Designing a minibinder against a cyanobacterial DUF721 protein

Burying a greasy side chain is usually favorable, but burying a charged or polar group costs it its water and calls for a partner in return. This site, on a DUF721 domain-containing protein from Cyanophyceae, mixes both kinds across helices and loops, so a binder must cover one without stranding the other. All structures and outcomes here are model predictions, untested by experiment.

Target: MSLDFTVDDLAVLEQYQIERLLSLFADTLPFCCLNHCKNQLTIHCSEPWIVDELLAQIDQLRCAVKVVMGVKKISIRFAQEEIYKTLTTPHPKKRLVKILH

Starting binder, 88 residues: SSSSFFERLAKNIDNDDAYKKLIEAFAEKRGIKISEEQLKRFVKNLKKIAKDYLKKNGKSGSSSSSERAFAEAFNDFLLEIADEADDN

A model of the two together, with the target as the first chain:
Amino acid sequence: MSLDFTVDDLAVLEQYQIERLLSLFADTLPFCCLNHCKNQLTIHCSEPWIVDELLAQIDQLRCAVKVVMGVKKISIRFAQEEIYKTLTTPHPKKRLVKILH
Amino acid sequence: SSSSFFERLAKNIDNDDAYKKLIEAFAEKRGIKISEEQLKRFVKNLKKIAKDYLKKNGKSGSSSSSERAFAEAFNDFLLEIADEADDN
């Protein structure tokens, strides 16, 4: 019975989480490198305009990251610097994420 | 890409220990604590999602859209686990 799940199996689930998040922010996040460690999602932006767009939608991003990935913190970085850090929404209205579907 | 993982979930529908280990691994990776009562309920619910997938797709009817819908339902449930534990 080869039924044990591995760290690689959790990476498959995380890939689906990332793909769902990318689809919700299709104009920005696909041009970023996303790193998830414990309770934080780090977004490495390739261009300054992406930072501006993410900040313009920060409340939606805070909600979607909590709903889709369940992490508590977001770090937005550009050029090896942390531009912005925030907490995700503690009790998100999941209807906003469903509407974005 | 990930069909062997979902096939293993479905083929092990009667193996509660495999589902418990998956939920425990997820909880450990996220730094959350799950009670024994929560764990039993989560295994039951996760197996229901897997059974619904098998019922819809059968042996040879699987498609990429069906796999994505299953993965999204599975993920949504895992994230409900994390949200419930966070309220502790």

Mutations are always in the binder, and each candidate is built on and compared with the best design so far. The start has no reliably modelled position on the target.

The first candidate combines Arg8Glu in helix 1 with Ala71Tyr in helix 4, neither position having assignable contacts. The result is a predicted loss. The binder still finds no definite placement, so contacts cannot explain it, and the start is kept.

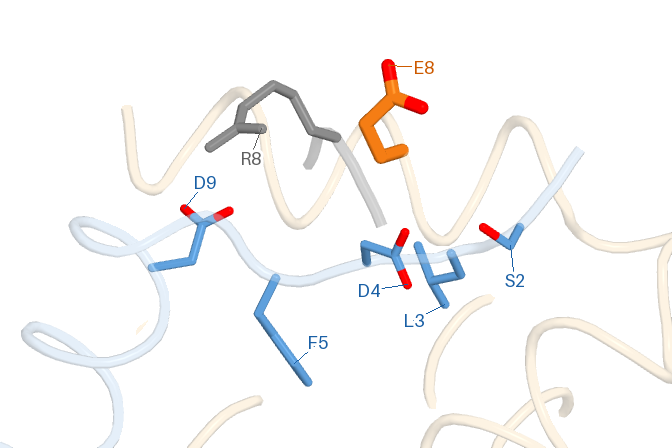
Arg8Glu near target Leu3, Phe5 and Asp9, with the old side chain gray, the new one orange and target residues blue. Dashes in these pictures mark polar contacts in a single prediction; the text follows the consensus of the predictions, so the two can differ.

Glu72Gln and Leu79Ile alter helix 4 of the same unplaced binder. Together they are predicted to stabilize the complex greatly. Gln72 lies against target Arg20, and Ile79 against target Val68, Met69 and Gly70. Branched isoleucine plausibly suits this nonpolar patch, though neither mutation is tested alone. Both are carried forward.

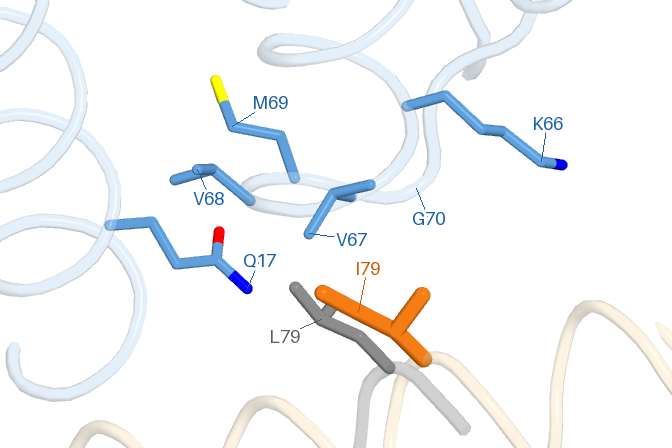
Leu79Ile beside target Val68, Met69 and Gly70.

Glu67Gln removes a charge from a helix 4 residue that only grazes target Tyr16. This brings a large predicted gain and is kept. Gln67 itself still only grazes the ring, but binder Ser2 now meets target Tyr16 and binder Phe5 meets target Val12, while binder Asn12 stops nestling against target Leu3. The benefit may be indirect, with helix 1 seating better.

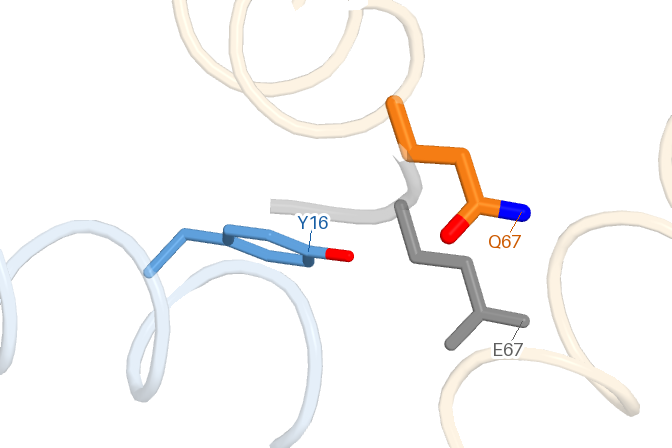
Glu67Gln beside target Tyr16.

Next come Arg8Lys, Asn12Gln and Asn75Thr. Arg8 forms a salt bridge with target Asp9, Asn12 hydrogen-bonds to the target Leu3 backbone, and Asn75 to target Gln17 and the Leu13 backbone. The set is predicted to destabilize the complex severely and is dropped. Lys8 keeps the bridge, but Gln12 and Thr75 make only nonbonded contacts, the latter with target Arg20 and Val68. The binder shifts and helix 1 loses its hold on target Val12 and Tyr16, which may matter more than any single replacement.

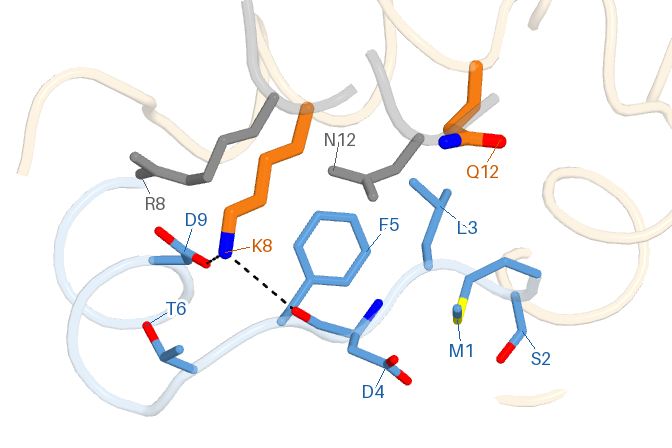
Arg8Lys and Asn12Gln near target Leu3, Asp4, Phe5 and Asp9.

Ala25Leu enlarges a helix 2 residue that just reaches target Leu10, while Asn75Thr again replaces the partner of target Leu13 and Gln17. Predicted stability is essentially unchanged, so neither is adopted. In a shifted pose, Leu25 covers target Phe5 and Thr6, and Thr75 rests against target Gln17 and Arg20. New packing may offset the lost hydrogen bonds.

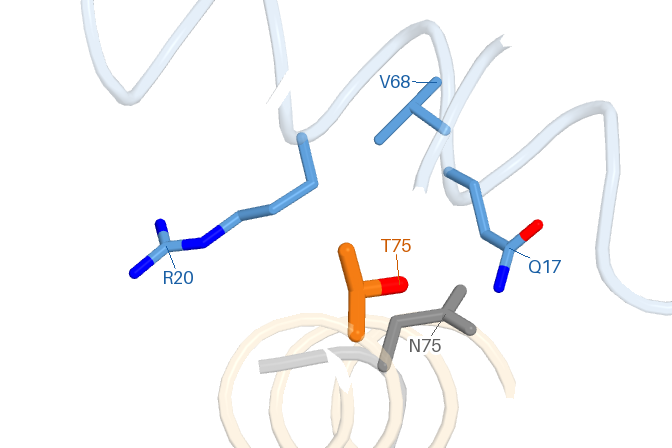
Asn75Thr near target Gln17, Arg20 and Val68, with the old binder laid onto the new pose.

Lys11Arg, Glu80Gln and Asp87Asn involve peripheral residues: Lys11 has no lasting partner, while Glu80 and Asp87 skim target Lys94 and His91, respectively. A large predicted loss follows, and the set is discarded. None of the replacements holds a contact, and binder Asn75 loses its bond to the target Leu13 backbone. These small differences do not readily explain the drop.

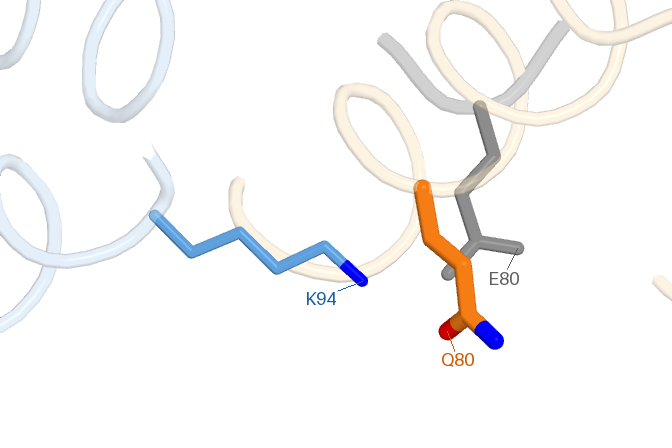
Glu80Gln near target Lys94.

Arg8Lys is now paired with Ala71Met, changing the partners of target Asp9 and Tyr16, respectively. The pair is predicted to destabilize the complex strongly and is set aside. Lys8 keeps the salt bridge and spreads over target Leu3 to Phe5, and Met71 adds target Leu13. Yet helix 1 again releases target Val12 and Tyr16, suggesting that local additions can come at a cost elsewhere.

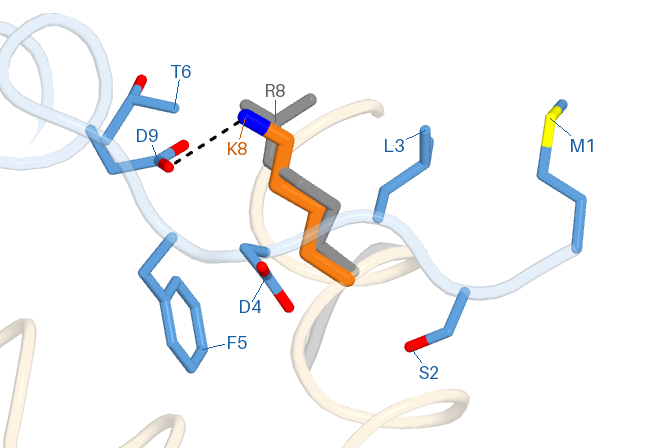
Arg8Lys near target Leu3, Asp4, Phe5 and Asp9.

Another candidate joins Arg8Lys, Asn12Gln and Ala25Leu, at residues that bridge to target Asp9, bond to the target Leu3 backbone and brush target Leu10, respectively. It gives a predicted gain, and all are carried forward. Lys8 keeps the bridge and bonds to the target Asp4 backbone, Gln12 both bonds to and lies along target Leu3, and Leu25 covers target Phe5, Thr6 and Leu10. Leucine probably fills space that alanine left open. The same helix 1 pair fared badly alongside Asn75Thr, so context matters.

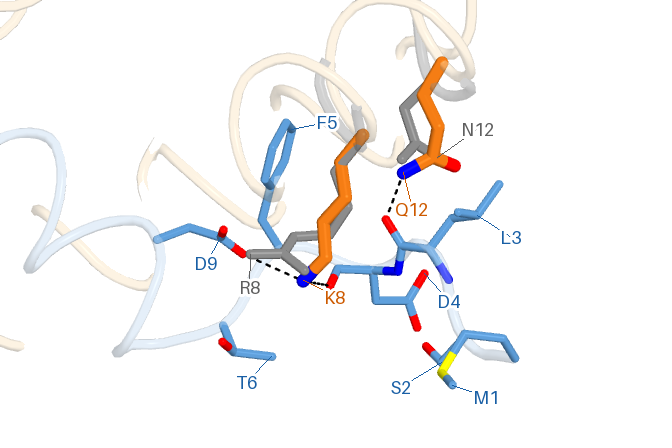
Arg8Lys and Asn12Gln beside target Leu3, Asp4, Phe5 and Asp9.

Arg30Met replaces a helix 2 residue hydrogen-bonded to target His36 and the Met69 backbone; it comes with Asp87Asn, at a position now without a steady partner. The prediction hardly moves, and neither is kept. Met30 touches target Val71 and bonds through its backbone to target Asn39, while Asn87 stays free. Arginine's hydrogen bonds appear replaceable.

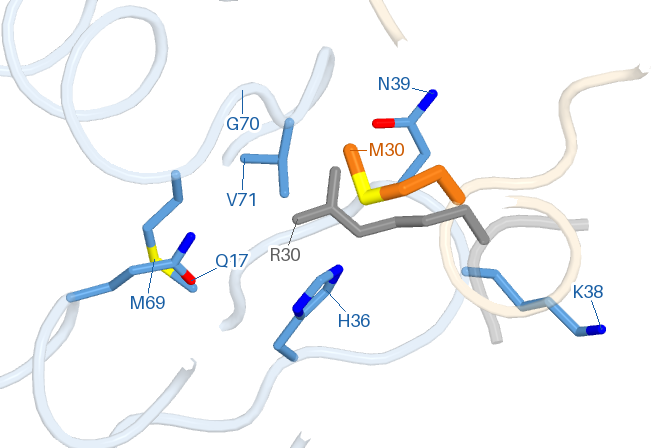
Arg30Met near target His36, Asn39, Met69 and Val71.

Lys29Ser shortens a helix 2 residue that pairs with target Glu14 and leans on target His36. There is no appreciable predicted gain or loss, so lysine stays. Ser29 scarcely reaches target Leu10 and Lys38, while binder Arg68 picks up a salt bridge to target Glu19. Either the original bridge is worth little or the new one compensates.

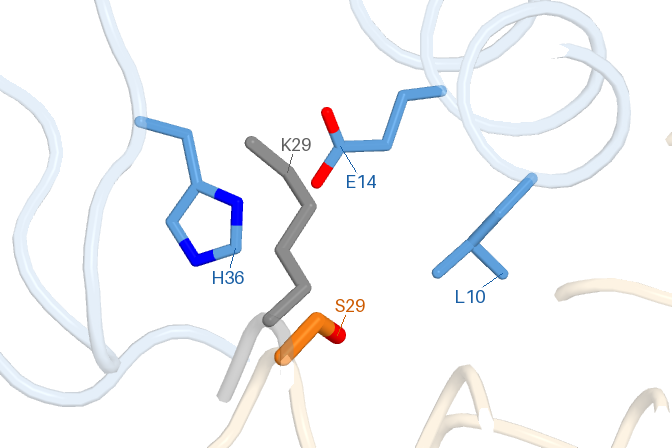
Lys29Ser near target Leu10, Glu14 and His36.

Leu25Val, Phe26Trp and Asp76Gln follow. Leu25 covers target Phe5, Thr6 and Leu10, Phe26 also meets Leu10, and Asp76 lightly touches target Arg20 and Val67. This combination is predicted to destabilize the complex and is dropped. Trp26 retains target Leu10 and Gln76 remains marginal, while Val25 trades target Phe5 and Thr6 for Val7. Valine's shorter reach is a plausible cause, though not an isolated one.

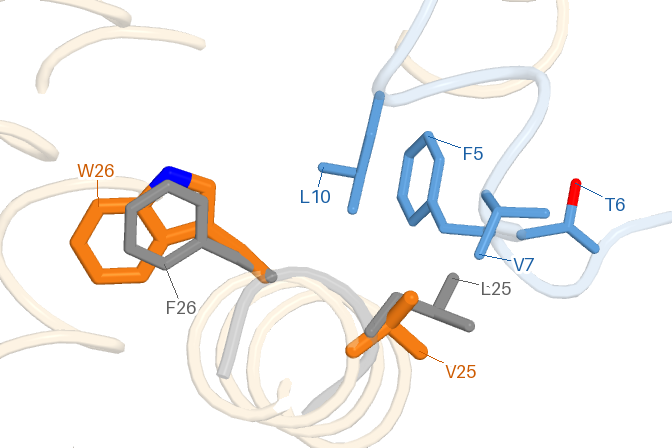
Leu25Val and Phe26Trp near target Phe5, Thr6, Val7 and Leu10.

Gln12Asn and Phe26Tyr modify the partners of target Leu3 and Leu10, respectively. The complex is predicted to be about as stable as before, and the best design so far stands. Asn12 keeps the backbone hydrogen bond with less packing, and Tyr26 still meets target Leu10. Either amide and either ring seem acceptable.

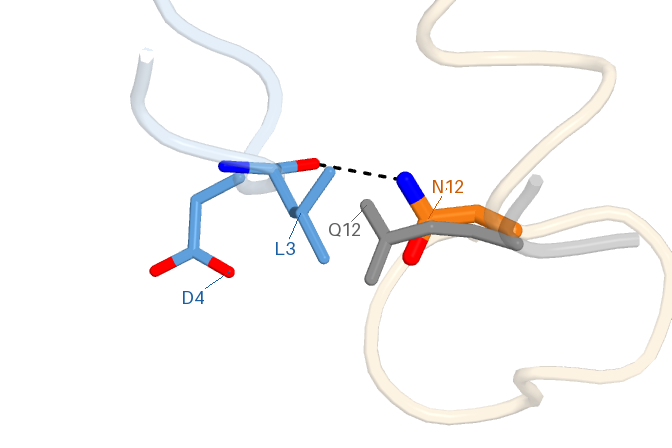
Gln12Asn beside target Leu3 and Asp4.

Ser2Asn is combined with Leu25Ile, Phe26Val and Arg30Ala. Ser2 skims target Val12 and Tyr16, Leu25 and Phe26 share target Leu10, and Arg30 bonds to target His36 and Met69. The predicted loss is large, and nothing is retained. Asn2 changes little, but Ile25 holds only target Leu10, Val26 and Ala30 hardly reach the target, and the pose shifts. Helix 2 has probably lost too much bulk to fit snugly.

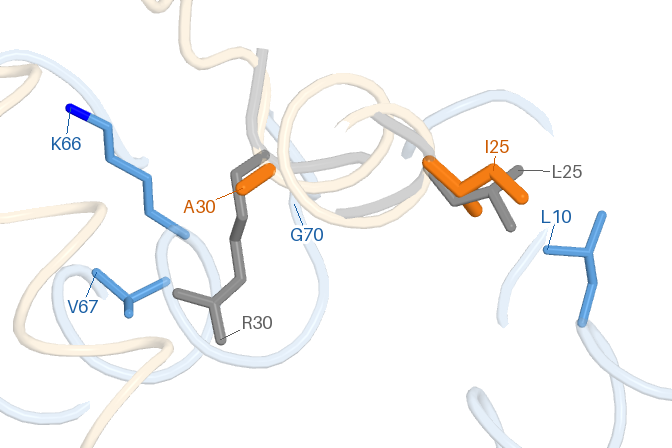
Arg30Ala and Leu25Ile near target Leu10, Val67 and Gly70, with the old binder laid onto the new pose.

Arg30Met, Ala71Met, Asn75Thr and Asp86Met are tried together. Arg30 bonds to target His36 and Met69, Ala71 touches target Tyr16, Asn75 contacts target Leu13 and Gln17, and Asp86 pairs with target Lys72. They are predicted to stabilize the complex, and all are adopted. The binder resettles with Met30 on target Val68 to Gly70, Met71 on target Tyr16, and Thr75 on target Tyr16 and Gln17. Met86 lies along target Lys66 and Val67, its backbone bonded to target His91. Binder Ser2 and Gln72 also gain hydrogen bonds to target Tyr16. Broader nonpolar coverage is a likely reason, but only Asp86Met is new, and it cannot be credited alone.

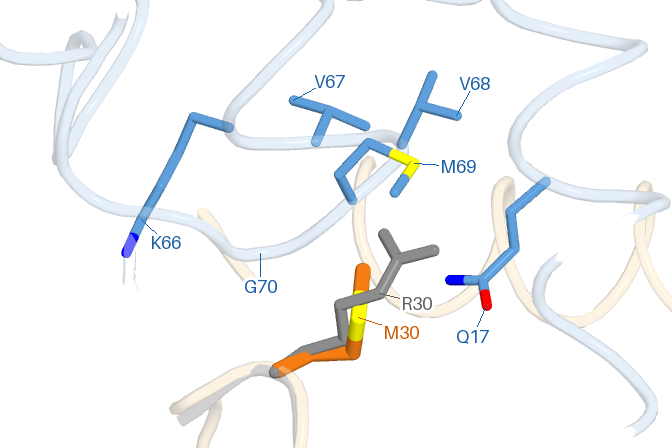
Arg30Met beside target Val68, Met69 and Gly70, with the old binder laid onto the new pose.

Leu22Lys and Met86Arg put positive charges in place of residues touching target Phe5 and target Lys66, Val67 and His91, respectively. The result is a steep predicted loss, and both are rejected. The binder no longer has a dependable placement. Burying lysine against an aromatic ring could be costly, as could bringing arginine close to target Lys66.

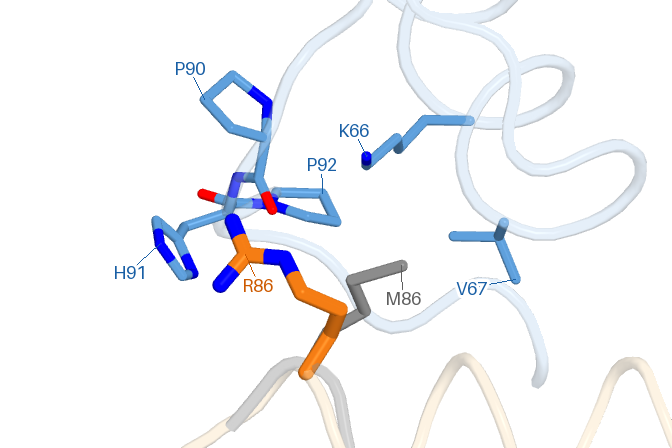
Met86Arg near target Lys66, Val67 and His91, with the variant laid onto the earlier design's pose.

Lys29Ser returns with Gln72Lys and Asp83Ala. Lys29 now rests on target Leu10, Gln72 bonds to the target Tyr16 backbone, and Asp83 pairs with target Arg95 and bonds to the Leu96 and Val97 backbone. Predicted stability stays about level, and the set is not adopted. Ser29 and Ala83 keep only glancing contacts, but Lys72 bridges to target Glu19, and binder Leu78 and Ile79 gain target Leu13 and Val67, respectively. These additions may balance the loss of Asp83's network.

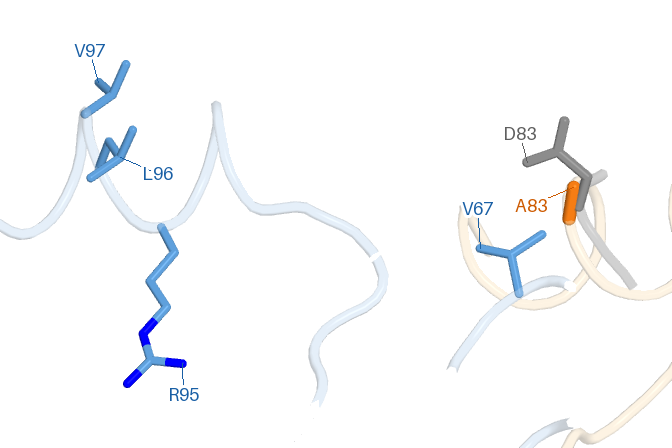
Asp83Ala near target Val67, Arg95, Leu96 and Val97.

Phe42Tyr and Phe74Leu, at positions without steady target contacts, accompany Asp83Ser and Asp87Asn, which remove acids paired with target Arg95. This candidate is predicted to destabilize the complex sharply and is dropped. Tyr42 stays out of contact and Leu74 reaches target Leu13. In a shifted pose, Ser83 moves to target Cys63, Asn87 to target Asp59 and Arg62, and binder Phe5 leaves target Val12 and Leu13. Since losing Asp83 was tolerated earlier, losing both acids may be the problem, though the phenylalanine mutations could contribute.

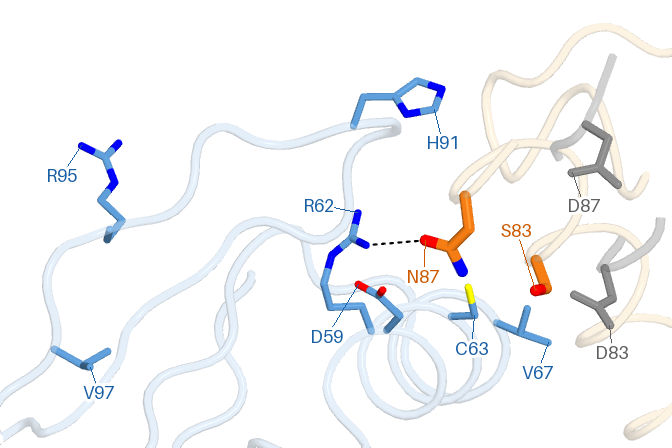
Asp83Ser and Asp87Asn near target Asp59, Arg62, Cys63 and Arg95.

The best design overall carries Arg8Lys, Asn12Gln, Ala25Leu, Arg30Met, Glu67Gln, Ala71Met, Glu72Gln, Asn75Thr, Leu79Ile and Asp86Met. It shows a large predicted gain over the start and has a confidently modelled interface.

Final binder: SSSSFFEKLAKQIDNDDAYKKLIELFAEKMGIKISEEQLKRFVKNLKKIAKDYLKKNGKSGSSSSSQRAFMQAFTDFLIEIADEAMDN

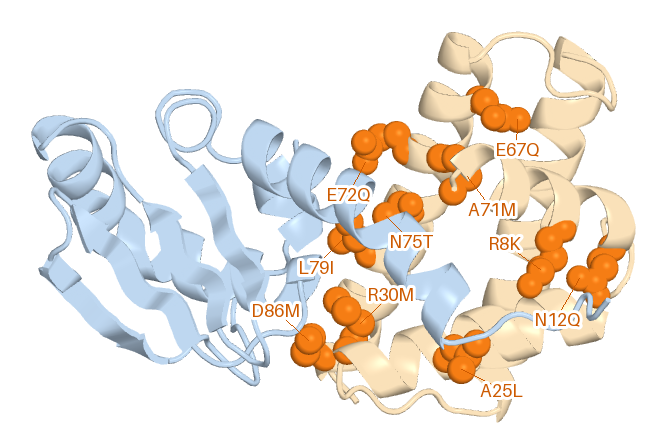
The final complex, with the target pale blue, the binder pale orange and side chains that differ from the start as orange spheres.

The predictions favor nonpolar coverage of the target's N-terminal region: binder Phe5 against target Phe5, Val12 and Leu13, leucines at binder 22 and 25 against target Phe5, and an aromatic ring at binder 26 against target Leu10. Beside these, they favor a positive side chain at binder 8 for target Asp9 and an amide at binder 12 for the target Leu3 backbone.

Around target Tyr16, they favor neutral glutamine over glutamate at binder 67, the one gain traced to a single mutation. Met71 and Thr75 fit there in the final combination, and binder 72 accepts glutamine or lysine. Binder Met30, Ile79 and Met86 cover the target stretch from Lys66 to Gly70, while an acid at binder 83 or 87 seems worth keeping for target Arg95. Binder 29 is forgiving. The predictions argue against shrinking several helix 2 side chains at once, placing positive charges at binder 22 and 86 together, or assuming that a mutation will behave alike in every combination.